User: The target is a rubrerythrin family protein from Bacillota.

Target sequence: MKNAKRDITLNEKDSIEDMAQTERTLFYAFARALFKAERHETREMIWRGMERAARNVFFLEGLSDGAQRQ

Starting minibinder sequence: MSIEDLSIYELKKLYRKSQILFIIDFAKWMVEEAILFGEPDDEDYQILEELLIELFGMTPEQVEEFKELVKSGDIEKMEDFLDKF

Structure prediction before any mutation:
């Protein structure tokens, strides 16, 4: 779902992009940990973290793209 | 209120809390590995260090301080330490 059209400043766009990069870093860290984790509960925790990080990246990139298309 | 309605400031606070909780869960996983298999893998420590620097801007000294808290297993102190950043 596209967000309601918000006016996001260029400064806010930089903050959004930083947040997205942080979520990408978390996604990669989760992926490395997933290859090592043997226990089901730990693997589920990591998998949920990866899903959330991916959704957060998509959401934040959508906000950032909206700001550029003004 | 949905996540789409939050200000940028509110989003940062939400994601910060999520990051803290993940670091705590990751530390608990490392402690469990140490109990079962001896020491955690060096790669796990490297991942933790990279996250602490990237997310919290820790100095090497602060990273080592947090690692000692992880070895102690004191979750409350870990949370308190992370909340300072």
């Amino acid at each position: 779902m596209k967000n309601a059209k918000r006016d996001i400043t260029l400064n806010e766009k930089d903050s959004i992009e930083d947040m997205a990069q942080t979520e990408r870093t978390l996604f990669y860290a989760f992926a490395r940990a997933l290859f090592k984790a043997e226990r089901h509960e730990t693997r589920e925790m990591i998998w949920r973290g990866m899903e959330r990080a991916a959704r957060n990246v998509f959401f934040l990139e959508g906000l950032s793209d909206g700001a550029q298309r003004q | 209120m949905s996540i789409e309605d939050l200000s940028i400031y509110e989003l940062k606070k939400l994601y910060r809390k999520s990051q803290i909780l993940f670091i705590i869960d990751f530390a608990k996983w490392m402690v469990e590995e140490a109990i079962l298999f001896g020491e955690p893998d060096d790669e796990d420590y490297q991942i933790l260090e990279e996250l602490l620097i990237e997310l919290f801007g820790m100095t090497p000294e602060q990273v080592e301080e947090f690692k000692e808290l992880v070895k102690s297993g004191d979750i409350e102190k870990m949370e308190d330490f992370l909340d300072k950043f």

Advisor: Every structure and outcome here reflects a computed view of the interface, not a laboratory measurement.

User: In the binder's first helix, Y15 rests against target M19, N56 and L60, while F37 grazes target E38. Is Y15→N + F37→Y likely to strengthen binding?

Advisor: No, it is predicted to weaken it, and no reliable bound arrangement emerges. Small, polar asparagine may cover the target's methionine and leucine poorly, though either mutation could be responsible.

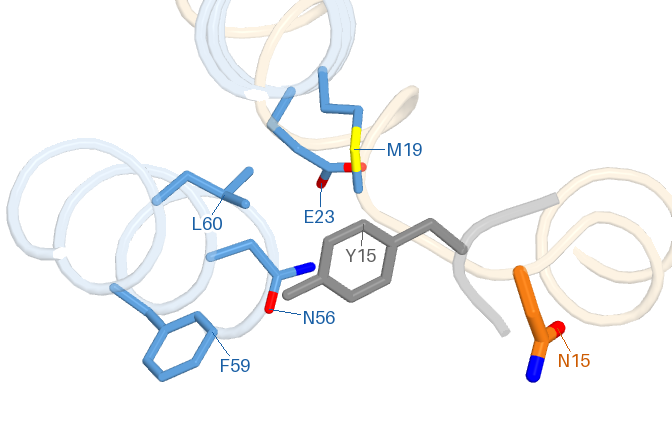
Y15→N overlaid on the earlier pose, with the old side chain gray, the new one orange, and target residues including M19, N56 and L60 blue. These views use one predicted model apiece and draw its polar contacts as dashes; the text goes by what most predictions agree on, which may be fewer bonds.

User: Binder K12 touches target M19, L36 brushes target R39, and E43 forms a salt bridge with target K36. What does K12→W + L36→A + E43→Y do to affinity?

Advisor: It lowers predicted affinity, leaving the binder's placement uncertain. Tyrosine cannot keep the salt bridge, which may contribute.

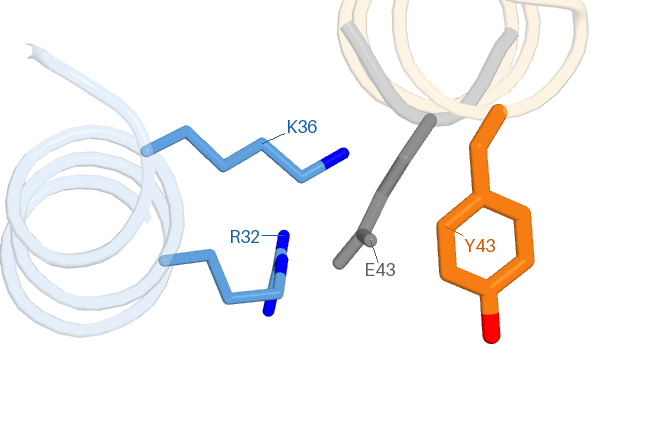
E43→Y overlaid on the earlier pose, beside target R32 and K36.

User: Binder I8 lies against target E12 and I16, and K12 against target M19. Is I8→E + K12→Q expected to enhance or reduce affinity?

Advisor: It is expected to reduce it. The new contacts are uncertain, but glutamate could repel target E12 and would suit the nonpolar I16 poorly.

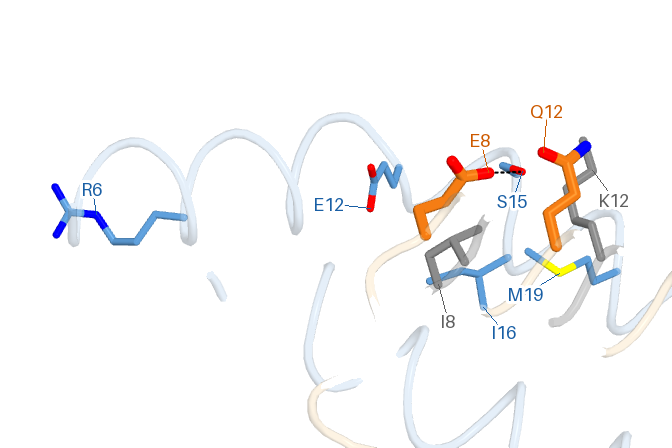
I8→E + K12→Q, with target E12, I16 and M19.

User: Binder E32 makes a salt bridge with target R39. Is E32→L likely to make the binder stickier?

Advisor: No, it is predicted to be less sticky, with no dependable pose. Leucine cannot pair with arginine's charge, which probably matters in this starting arrangement.

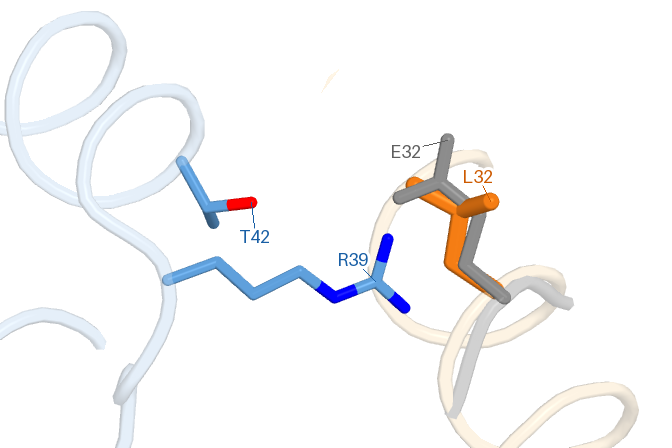
E32→L overlaid on the earlier pose, near target R39 and T42.

User: Binder Y15 covers target M19, N56 and L60, W29 meets target A37 and T42, and second-helix L51 meets target L26 and A29. Is Y15→D + W29→K + L51→I likely to strengthen binding?

Advisor: No, modelled binding weakens, and the binder has no clear placement. Putting charges at two aromatic packing positions is a plausible cause, though the isoleucine could also contribute.

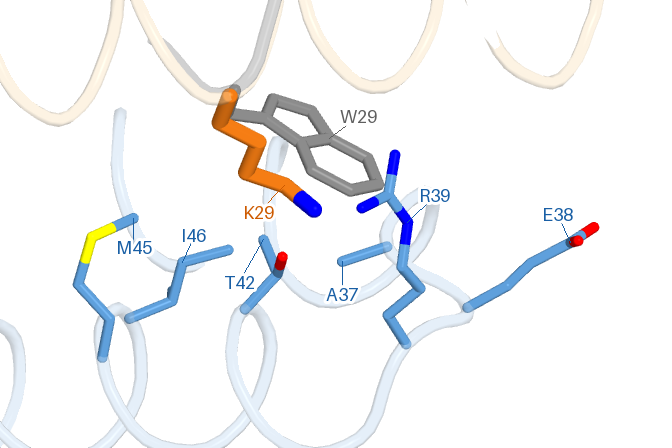
W29→K overlaid on the earlier pose, near target A37, R39, T42 and M45.

User: Binder D5 and L6, in the opening loop, make no lasting contact, while Q19 touches target T22. What does D5→E + L6→I + Q19→E do to affinity?

Advisor: Predicted affinity falls, with no trustworthy pose. The added negative charge at binder position 19 may sit too near target E23.

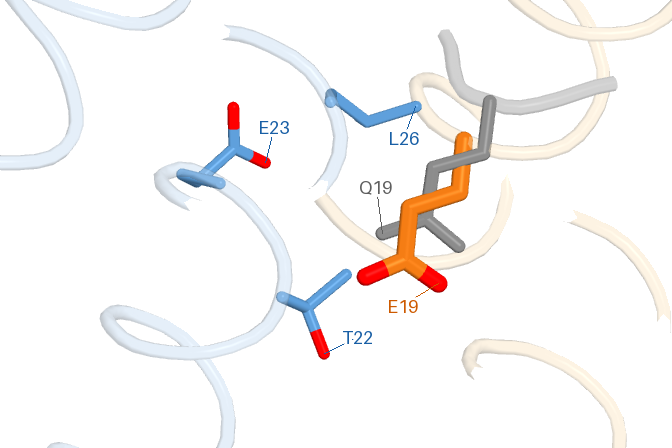
Q19→E, with target T22, E23 and L26.

User: Binder K12 and Q19 touch target M19 and T22, respectively. Should K12→A + Q19→E enhance or reduce affinity?

Advisor: It is expected to reduce it, again without a settled pose. Suspicion of Q19→E grows, but alanine also removes most of the side chain that meets target M19.

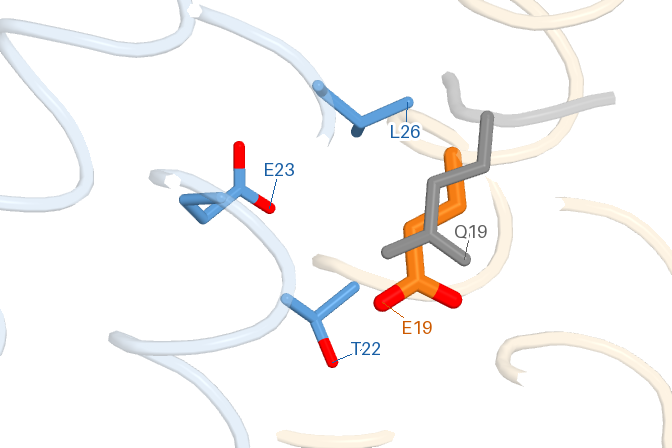
Q19→E beside target T22, E23 and L26.

User: Binder D5 has no regular partner, and K12 leans on target M19. Is D5→Y + K12→G likely to make the binder stickier?

Advisor: No, it is predicted to be less sticky, so the starting sequence remains the best design so far. The contacts are unresolved, but glycine removes a packing side chain and may loosen the helix.

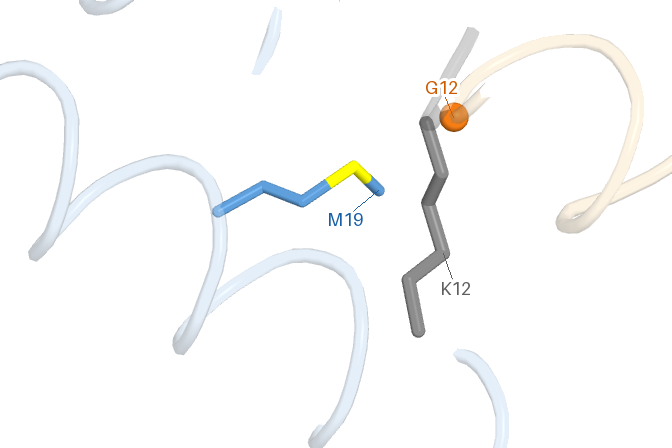
K12→G beside target M19.

User: Binder E33, in the first helix, only skims target R39. Is E33→Y likely to strengthen binding?

Advisor: Yes, predicted binding strengthens, making this the best design so far. Y33 packs against target R39, plausibly because an aromatic ring suits arginine's flat, charged end. The pose also shifts, bringing binder L11, F22 and F26 against target M19, M45 and T42, respectively. Binder W29 leaves target T42, and binder E32 and D41 lose their salt bridges.

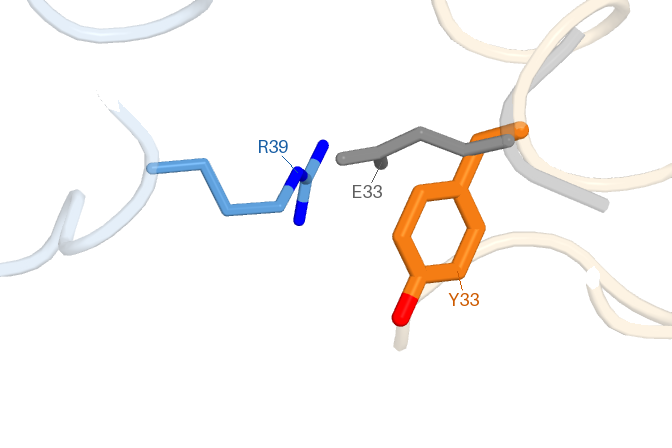
E33→Y beside target R39, with the old binder overlaid on the new pose.

User: With Y33 kept, binder I3 has no stable contact, and W29 now lies against target R39, E41 and M45. What does I3→L + W29→N do to affinity?

Advisor: It raises predicted affinity greatly, and both mutations carry forward. L3 reaches target F59, while N29 hydrogen-bonds to target R39 and T42 and still touches M45. Binder I47 also gains target K36 and A37, though L11 and Y15 lose target M19. New nonpolar packing and less bulk at position 29 may both help.

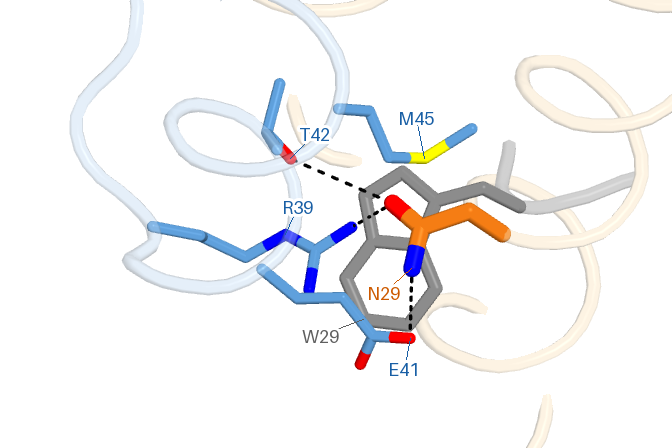
W29→N among target R39, E41, T42 and M45.

User: Binder N29 has those hydrogen bonds to target R39 and T42, plus contact with M45. Is N29→L expected to enhance or reduce affinity?

Advisor: It is expected to do neither, so N29 stays. Leucine packs against target E41 and M45, and binder F22 and D25 gain contacts nearby. That packing may offset the lost hydrogen bonds.

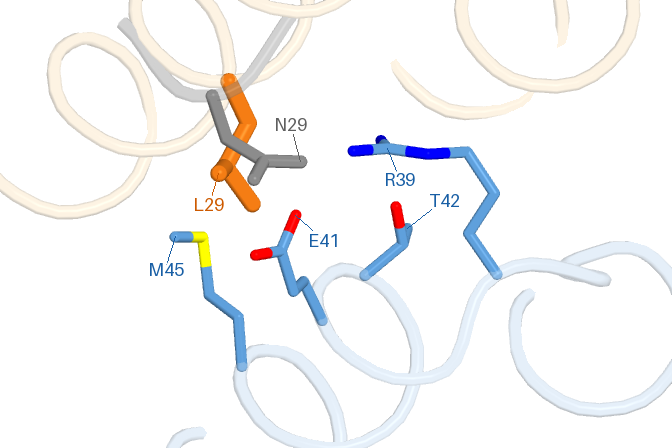
N29→L among target R39, E41, T42 and M45.

User: Binder I8 contacts target E12 and I16, and Y15 contacts target N56 and L60. Is I8→D + Y15→D likely to make the binder stickier?

Advisor: No, it is predicted to be far less sticky, with no credible pose. Short, charged aspartates are probably costly to bury against the target's isoleucine and leucine.

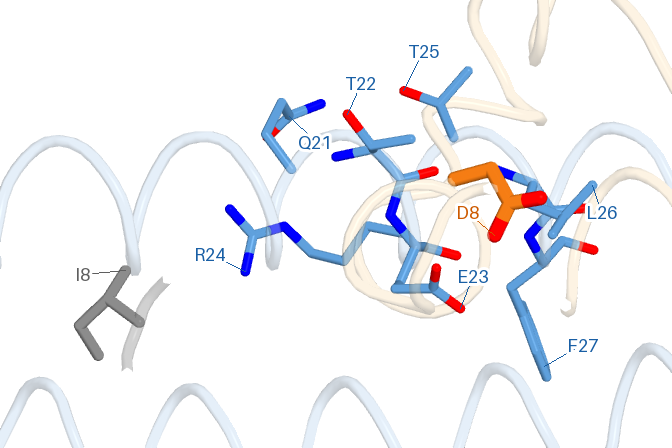
I8→D overlaid on the earlier pose, with target residues Q21 through F27.

User: Binder Y15 still meets target N56 and L60, S18 hydrogen-bonds to target R52, and fourth-helix E79 has no lasting contact. Is Y15→L + S18→Q + E79→R likely to strengthen binding?

Advisor: Yes, computed binding improves, and this becomes the best design so far. L15 packs against target M19 and N56, and binder L11 regains M19. Q18 lies along target R52, makes a backbone hydrogen bond with it, and also bonds to target N56. R79 finds no steady partner. Leucine probably preserves nonpolar cover while glutamine reaches farther than serine, but their effects are not separated.

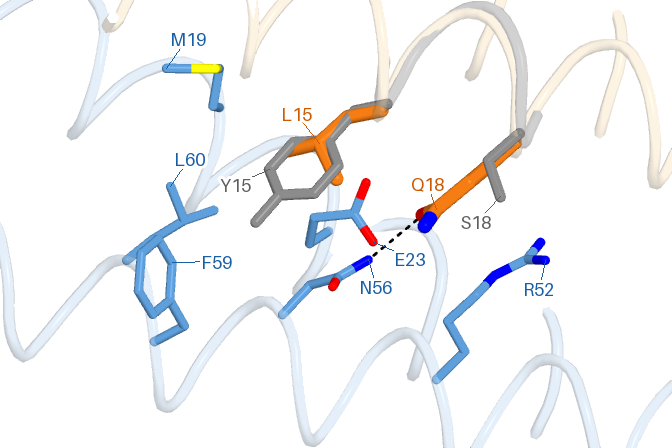
Y15→L + S18→Q, with target M19, R52, N56 and L60.

User: Binder K12 still rests on target M19. What does K12→Y do to affinity?

Advisor: Nothing meaningful; predicted affinity holds steady, and K12 stays. Tyrosine touches the same methionine, and binder L11 adds target L60. The ring and lysine's long carbon chain may offer similar cover.

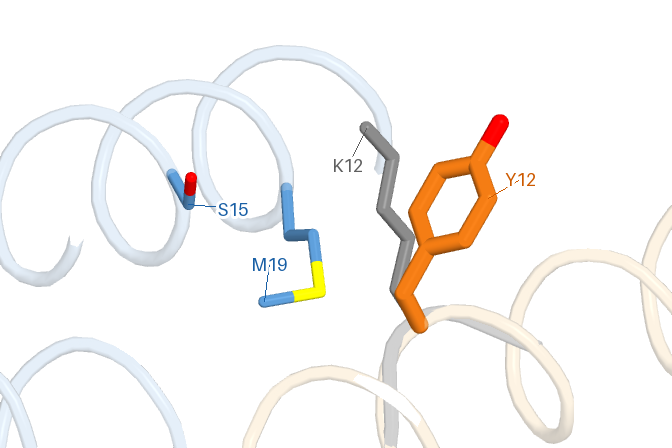
K12→Y beside target S15 and M19.

User: In the binder's second helix, E54 touches target T25 and forms a salt bridge with R32, while L55 touches target L26. Should E54→A + L55→A enhance or reduce affinity?

Advisor: It is expected to enhance it, and both alanines carry forward. Both contact target L26, and A54 keeps target T25. Binder Q19 gains target L26, F22 gains target G49, and binder E43 no longer sits near the like-charged target E38. Smaller side chains may let the helices settle closer, outweighing the lost salt bridge.

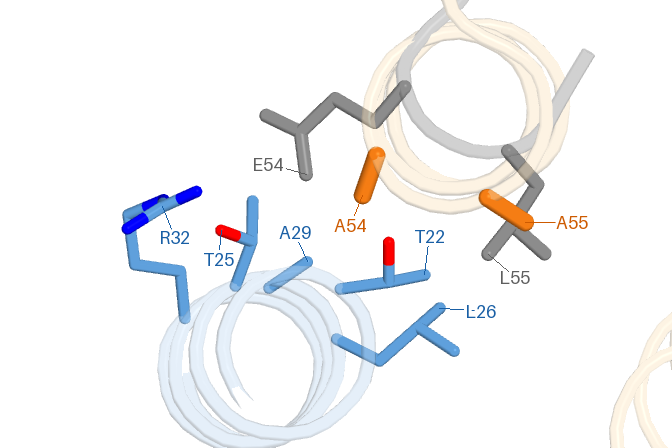
E54→A + L55→A, with target T25, L26 and R32.

User: Binder L6 makes a backbone hydrogen bond with target R6, while Q19 hydrogen-bonds to target E23 and touches L26. Is L6→E + Q19→F likely to make the binder stickier?

Advisor: No, it is predicted to be less sticky, and neither mutation is kept. E6 has no stable contact, and F19 retains target L26 but cannot hydrogen-bond to E23. Binder E4 and D5 approach the like-charged target E12, L3 leaves target F59, and binder Q18 and N29 lose hydrogen bonding to target R52 and T42, respectively. An overly acidic loop and lost polar pairing may both contribute.

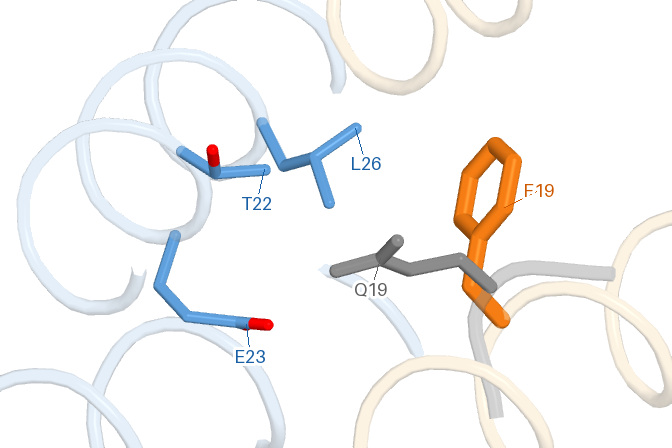
Q19→F, with target T22, E23 and L26.

User: Which design is best overall?

Advisor: The one carrying I3→L + Y15→L + S18→Q + W29→N + E33→Y + E54→A + L55→A + E79→R. Its interface is confidently modelled, and it is predicted to bind far better than the start.

Final sequence: MSLEDLSIYELKKLLRKQQILFIIDFAKNMVEYAILFGEPDDEDYQILEELLIAAFGMTPEQVEEFKELVKSGDIEKMRDFLDKF

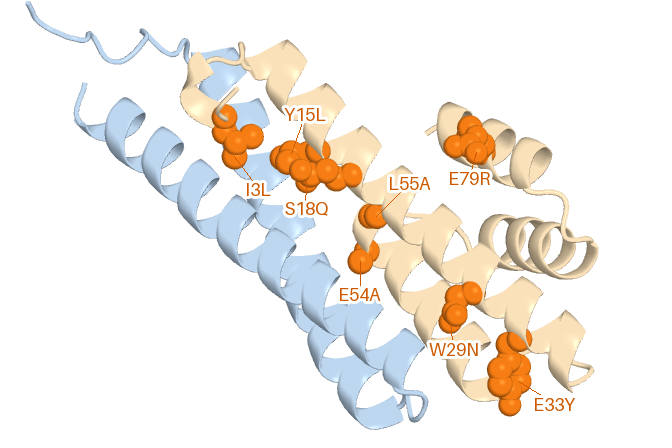
The final complex, with the target pale blue, the binder pale orange, and side chains that differ from the start as orange spheres.

User: What does this target want from a binder?

Advisor: The predictions favor nonpolar binder residues at 3, 8, 11 and 15, covering target I16, M19, F59 and L60. Farther along, binder F22 and F26 pack around target M45, and an aromatic at 33 meets target R39. Binder glutamines at 18 and 19 supply hydrogen bonds to target R52, N56 and E23. Position 29 accepts asparagine or leucine, and position 12 lysine or tyrosine.

On the second helix, the favored design has small residues at 54 and 55 against target L26, nonpolar I47 and L51 against target A33 and F30, and E50 paired with target R32 and K36.

The predictions disfavor designs with acidic residues at binder positions 8, 15 or 19, extra negative charge in the opening loop, or very small residues at 12. These warnings come from combined mutations, so each one's individual cost remains uncertain.